# Fitting a Minibinder to a Vibrio Carbonic Anhydrase Domain Protein

How does a small helical protein grip a surface made largely of loops? Our site, on an alpha-carbonic anhydrase domain-containing protein from Vibrio, mixes polar loops with strands bearing both positive charges and hydrophobic side chains. Any polar group that a binder covers must give up water, and the new contacts have to repay that cost.

The target sequence is: MKFFIALTIAVCSFATHASQQTTLDPQTLIRVASGWSGEGMYLFTHEGHKYPGCNQSKFVIKKHHPLFSELVSMSLSAYHAKSKVALRVDGCEGNPNYSVNVVALDLVD

Our starting binder, 65 residues long, is: QPAFTDTQNKLFAAMNRKGFFEQADEYERIVVERPELSQDEVFEILLQSDNEEFREFVRKARAAQ

Folding the sequences together gives this model.
């Protein structure tokens, strides 16, 4: 009986890792920020995302992203042009940044 | 794990839209680190800002409730 309970708890512990990428409806960037922390460039929108546990309007492009410089350049261009971006996102970074991870960005209208 | 409410997310977004960046970052810290505080208690903290324009923004947001 004791070993059954331990195995059940261990199995439940392994159930949590499916990455859930989604592309958000096109949105306008209301703020871009770099240099506040070491993890990348922050993007902010009004409509945001729906990931629980994160700041709904806050996103991060991680600096180790293979296309970091490209995504930053596209973000700056969209910000200055007031163009909408479609953000493909993957997960909440949690403490201390509470930002959703940006894996792709399309410039749209 | 604390979640931002719709009201908190809207207030945070409004701060960023108006250019209150340091204040928005402080607000985020308070929401995350002090989830036991009521919204009124958080407003009292924000009203201690040395930025007069931000204090007026907070007063309007509090009145609109």
């Amino acid at each position: 009986m004791k070993f059954f309970i331990a195995l059940t708890i261990a199995v439940c512990s392994f159930a949590t890792h499916a990455s859930q990428q989604t592309t958000l409806d096109p949105q306008t960037l209301i703020r871009v920020a770099s240099g506040w922390s070491g993890e990348g460039m922050y993007l902010f929108t009004h409509e945001g995302h729906k990931y629980p546990g994160c700041n709904q309007s806050k996103f991060v492009i991680k600096k180790h992203h293979p296309l970091f410089s490209e995504l930053v350049s596209m973000s700056l261009s969209a910000y200055h042009a007031k163009s909408k971006v479609a953000l493909r996102v993957d997960g909440c970074e949690g403490n201390p940044n509470y930002s959703v991870n940006v894996v792709a960005l399309d410039l749209v209208d | 794990q604390p979640a931002f409410t719709d009201t908190q997310n809207k207030l945070f977004a409004a701060m960023n839209r108006k250019g209150f960046f340091e204040q928005a970052d402080e607000y985020e810290r308070i929401v995350v680190e002090r989830p036991e505080l009521s919204q009124d208690e958080v407003f009292e903290i924000l009203l201690q800002s040395d930025n007069e324009e931000f204090r007026e923004f907070v007063r309007k947001a509090r009145a609109a409730q």

Every structure and outcome here reflects a computer model's view of the interface, and none comes from the laboratory. Changes are always made to the binder, each time on the best design so far.

## Around the target's N55 and Y98

The starting design has no reliable placement on the target, so we cannot say what V32, in its second helix, touches. Does V32Y undermine the design? No, predicted binding roughly keeps pace. The tyrosine hydrogen-bonds to the backbone of target C54 and N55 and rests against target Y98. These contacts bring no clear advantage, so we keep the valine.

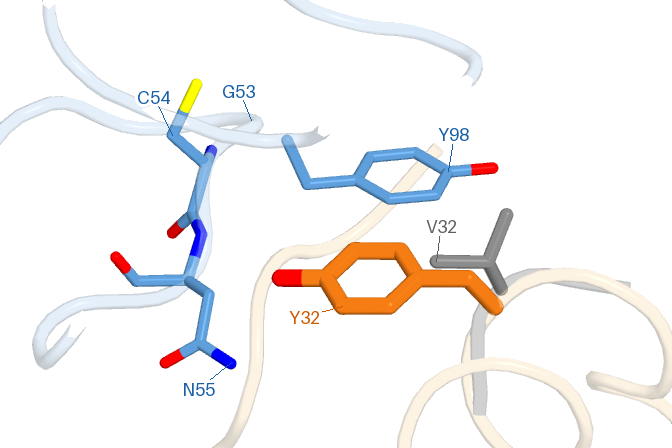
V32Y near target G53, C54, N55 and Y98, with the old side chain gray, the new one orange and target residues blue. Dashes in these pictures mark polar contacts in a single prediction; a bond that most other predictions lack is treated as absent in the text.

F4, in the binder's opening loop, likewise has no contacts we can trust. Is it fair to say that F4Y outperforms the starting design? Yes, it is predicted to bind better. Y4 makes a backbone-to-backbone hydrogen bond with target G53, lies against target C54, N55 and Y98, and hydrogen-bonds to N55. The added hydroxyl plausibly suits the ring to these polar surroundings. We carry F4Y forward.

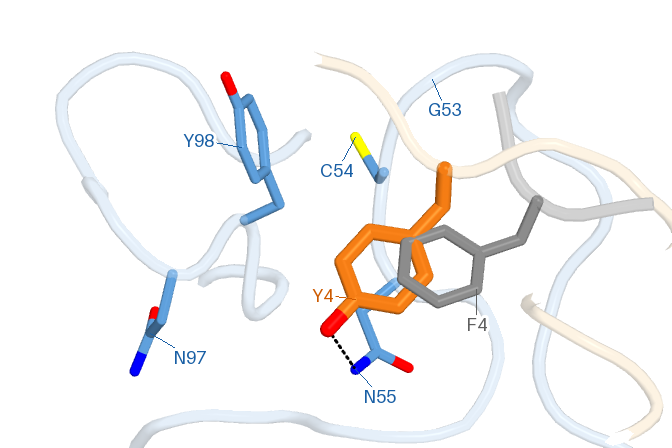
F4Y beside target G53, C54, N55 and Y98.

## Between the target's K58 and its loops

F12, in the first helix, touches target F44, N55 and K58, while E28, in the second, lies against K58 and forms a salt bridge with it. What do F12M and E28K together do to complex formation? It is predicted to be strongly disfavoured, and the binder loses its defined position. Placing lysine opposite lysine is a likely cause, though we cannot separate the two changes.

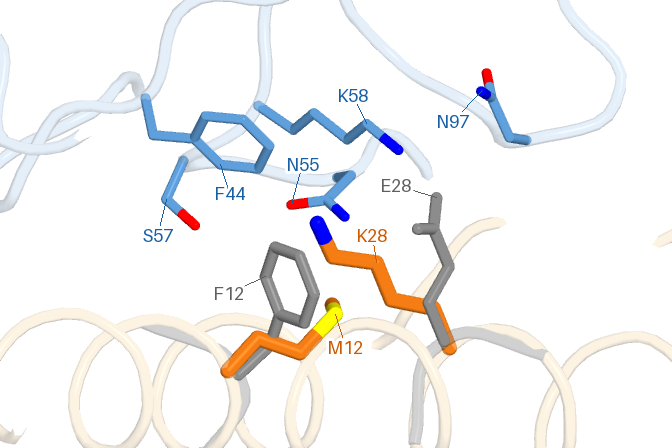
F12M and E28K, overlaid on the earlier design's pose, near target F44, N55 and K58.

Take the same two residues, with the same contacts. Does pairing F12E with E28V undermine the best design so far? Yes, predicted binding falls sharply, and no convincing arrangement emerges. Valine cannot form the salt bridge, and glutamate puts a charge where a ring sat, so either could be responsible.

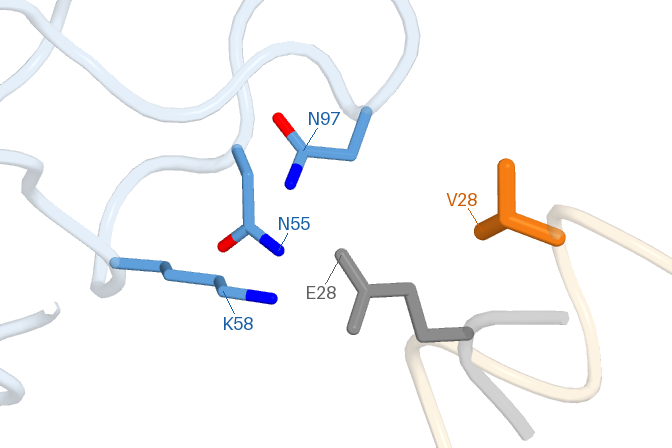
E28V, overlaid on the earlier design's pose, near target N55, K58 and N97.

In the opening loop, P2 hydrogen-bonds through its backbone to target Y98. In the first helix, A13 only grazes target H46 and S57. Does a variant with P2F and A13K outperform the best design so far? Yes, by a large predicted margin.

F2 keeps the backbone bond and adds packing against target Y98. K13 hydrogen-bonds to the backbone of target E47 and H49 and lies along target Q56 and S57, despite the like charge of target K50 nearby. Elsewhere, binder R17 gains a hydrogen bond to the backbone of target H46 and a salt bridge to target E47, and binder E28 bonds to target N55, while some packing on target F44 and K58 is lost. The larger side chains probably reach more of the loops, though neither earns the credit alone. We keep both.

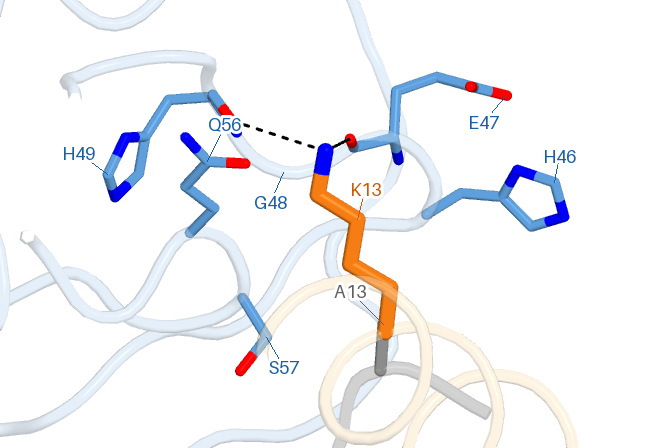
A13K among target H46, E47, H49, Q56 and S57.

## The target's loop backbone and charged strands

N9, in the first helix, hydrogen-bonds to the backbone of target C54 and Q56 and sits against Q56. How should N9Y affect complex formation? The prediction turns heavily against it, leaving no dependable binding position. A small amide can both donate and accept hydrogen bonds at close range, and the bulky ring probably cannot reproduce that fit.

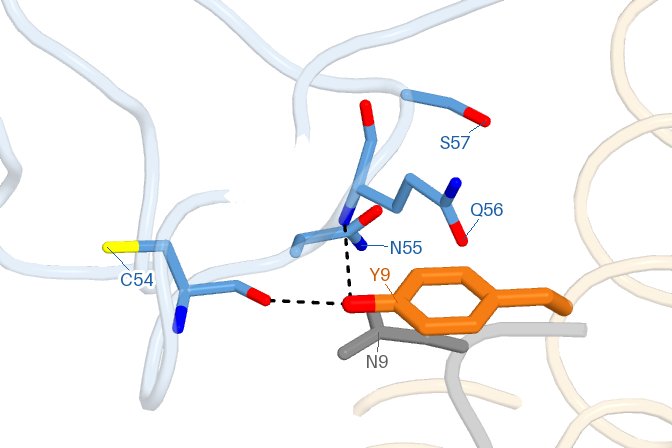
N9Y beside target C54, N55, Q56 and S57.

D25, in the second helix, forms a salt bridge with target R31. Does D25I undermine the interface? Yes, modelled binding is far worse. The binder shifts, I25 meets target W36, and binder N16 loses its hydrogen bond to target R31. The charge pair seems to help hold the helices in register.

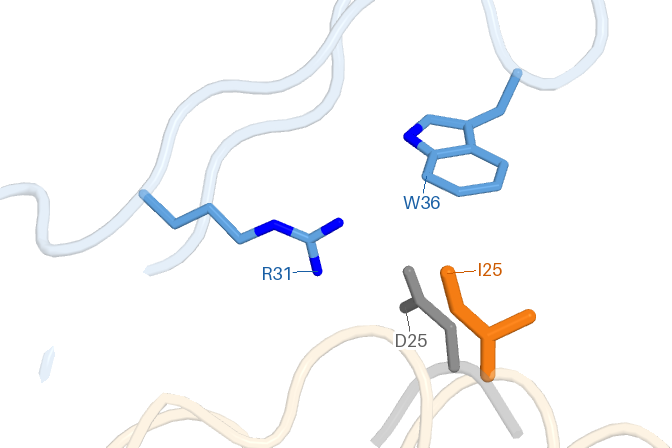
D25I with target R31 and W36.

Return to N9 and its bonds to the backbone of target C54 and Q56. Does N9T outperform the best design so far? No, it is predicted to fall far short, with no reliable placement. Threonine is polar but shorter and branched, which suggests that this position needs the reach and geometry of asparagine.

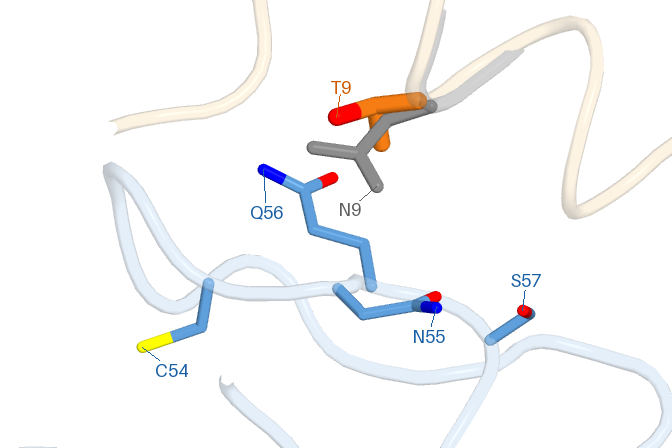
N9T beside target C54, N55, Q56 and S57.

Binder E28 hydrogen-bonds to target N55 and pairs with target K58. What would you expect E28D to do to complex formation? It is predicted to be strongly disfavoured. The salt bridge survives, but the bond to N55 goes, and binder K13 loses its hold on target H49, Q56 and S57. New packing by binder F12 and V32 does not compensate. Apparently length matters here as well as charge.

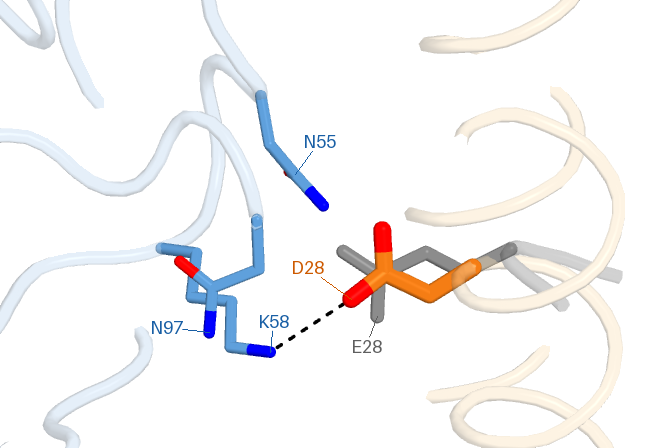
E28D near target N55, K58 and N97.

## Across the target's R31, F44 and neighbouring loops

Binder Y4 bonds to the backbone of target G53 and rests on target C54, N55 and Y98. N16, in the first helix, hydrogen-bonds to target R31 and touches target F44. Do Y4M and N16M undermine this arrangement? Yes, predicted binding is much weaker. M4 keeps the backbone bond but leaves C54, and M16 touches R31 and F44 without the hydrogen bond. Binder K13 also loses both its bonds to the target backbone. Methionine may preserve packing while sacrificing polar fit, but we cannot tell which change costs more.

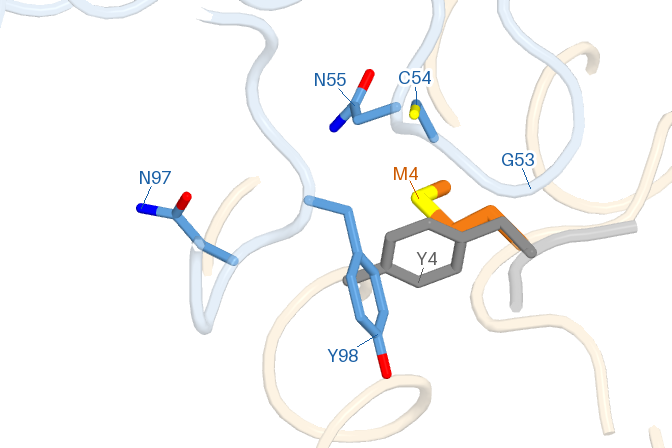
Y4M beside target G53, C54, N55 and Y98.

Next to binder N16, with its contacts to target R31 and F44, binder R17 lies against target H46, bonds to its backbone and pairs with target E47. Can we say that N16Y with R17E outperforms the best design so far? No, it is predicted to underperform. Y16 trades R31 for target N55 and S57 while keeping F44. E17 hydrogen-bonds to H46 but has no salt bridge, and binder K13 again loses its backbone partners. Reversing the charge near E47 may contribute, as may releasing R31.

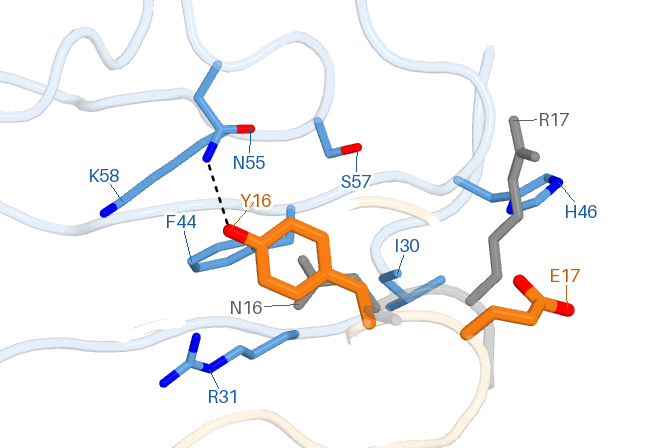
N16Y and R17E near target R31, F44, H46, N55 and S57.

## The binder's helical face

F21, in the second helix, leans on target R31, while binder E28 links target N55 and K58. What do F21V and E28Q mean for complex formation? It is predicted to be far less favourable, and the binder finds no settled position. Shrinking the ring to a valine and neutralizing the charge could each play a part.

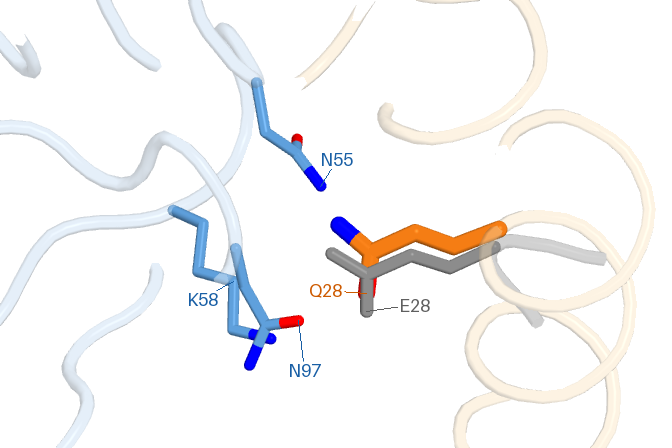
E28Q, overlaid on the earlier design's pose, near target N55, K58 and N97.

Now change only E28, the partner of target N55 and K58. Does E28W undermine the design? Yes, the predicted loss is large, and no trustworthy complex appears. Tryptophan is bulky and uncharged, and every variant at this position is consistent with a need for both glutamate's charge and its reach.

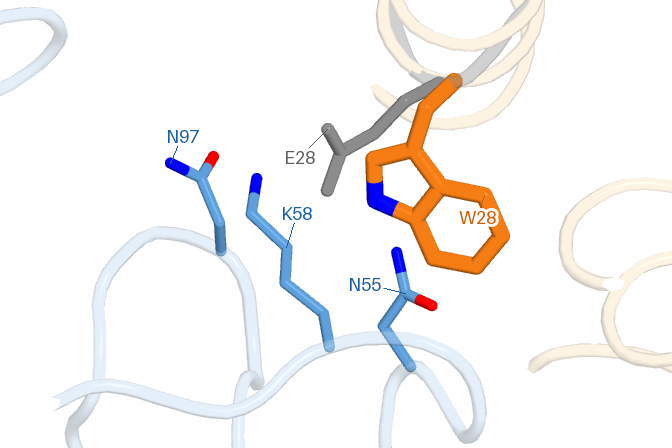
E28W, overlaid on the earlier design's pose, near target N55, K58 and N97.

Binder N9 holds the backbone of target C54 and Q56, and binder D25 pairs with target R31. Does combining N9K and D25W outperform the best design so far? No, computed binding is far poorer, with no clear placement. That is consistent with losing two polar anchors, each already costly to replace alone.

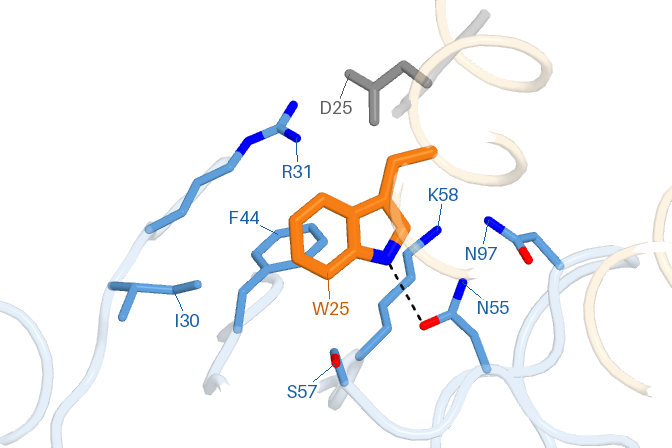
D25W near target I30, R31, F44 and K58.

In the best design so far, binder F12 rests against target N55 alone. How should F12L affect complex formation? It is predicted to be favoured. L12 merely brushes target N55 and S57, while binder A3 now meets target G53 and binder V32 meets target Y98. Leucine's own contacts do not explain the gain, but a smaller side chain may let the rest of the binder settle closer. We carry F12L forward.

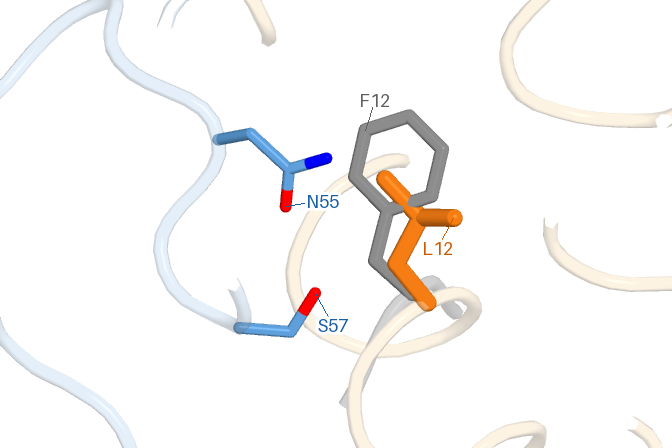
F12L beside target N55 and S57.

Binder F21 lies against target R31. Does F21L undermine the design? Yes, it is predicted to bind worse. L21 still touches R31, but binder N16 loses its contacts with target R31 and F44, and binder K13 swaps packing for a backbone hydrogen bond at target S57. A flat ring may hold the arginine in place better than leucine does, so we keep F21.

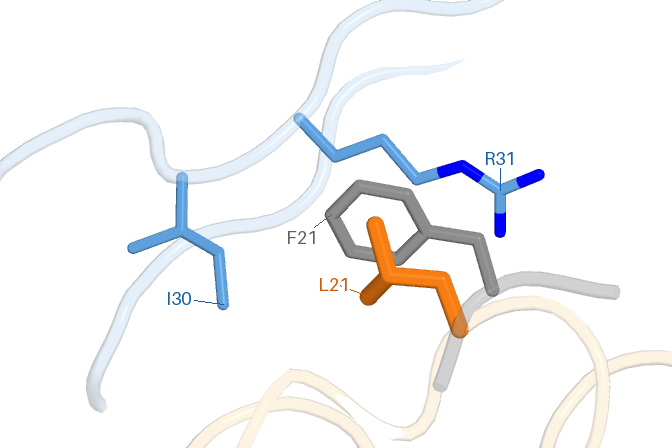
F21L beside target I30 and R31.

## The interface as a whole

The best design overall carries P2F, F4Y, F12L and A13K. It is predicted to bind far better than the start, with a confidently modelled interface.

Its sequence is: QFAYTDTQNKLLKAMNRKGFFEQADEYERIVVERPELSQDEVFEILLQSDNEEFREFVRKARAAQ

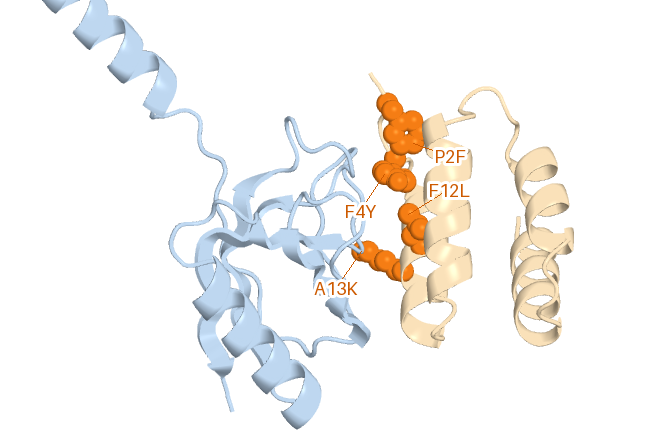
The whole final complex, with the target pale blue, the binder pale orange and side chains that differ from the start as orange spheres.

So what does this target want from a binder? In the binder's opening loop, the predictions favor aromatic residues beside target Y98: tyrosine at position 4, and phenylalanine at 2, which is tested only together with lysine at 13. Along the first helix, they favor side chains that hydrogen-bond to the target's loop backbone, namely N9, K13 and R17, with R17 also pairing with target E47. At position 12, leucine fares better than phenylalanine.

Against the strands, the predictions favor complementary charge with suitable reach. Binder E28 spans target K58 and N55, while binder D25, N16 and F21 surround target R31 with a carboxylate, an amide and a ring. They argue against replacing N9, shortening E28, removing either acidic anchor or giving up the ring at 21. On this surface, extra hydrophobic packing is not predicted to repay the loss of those polar contacts.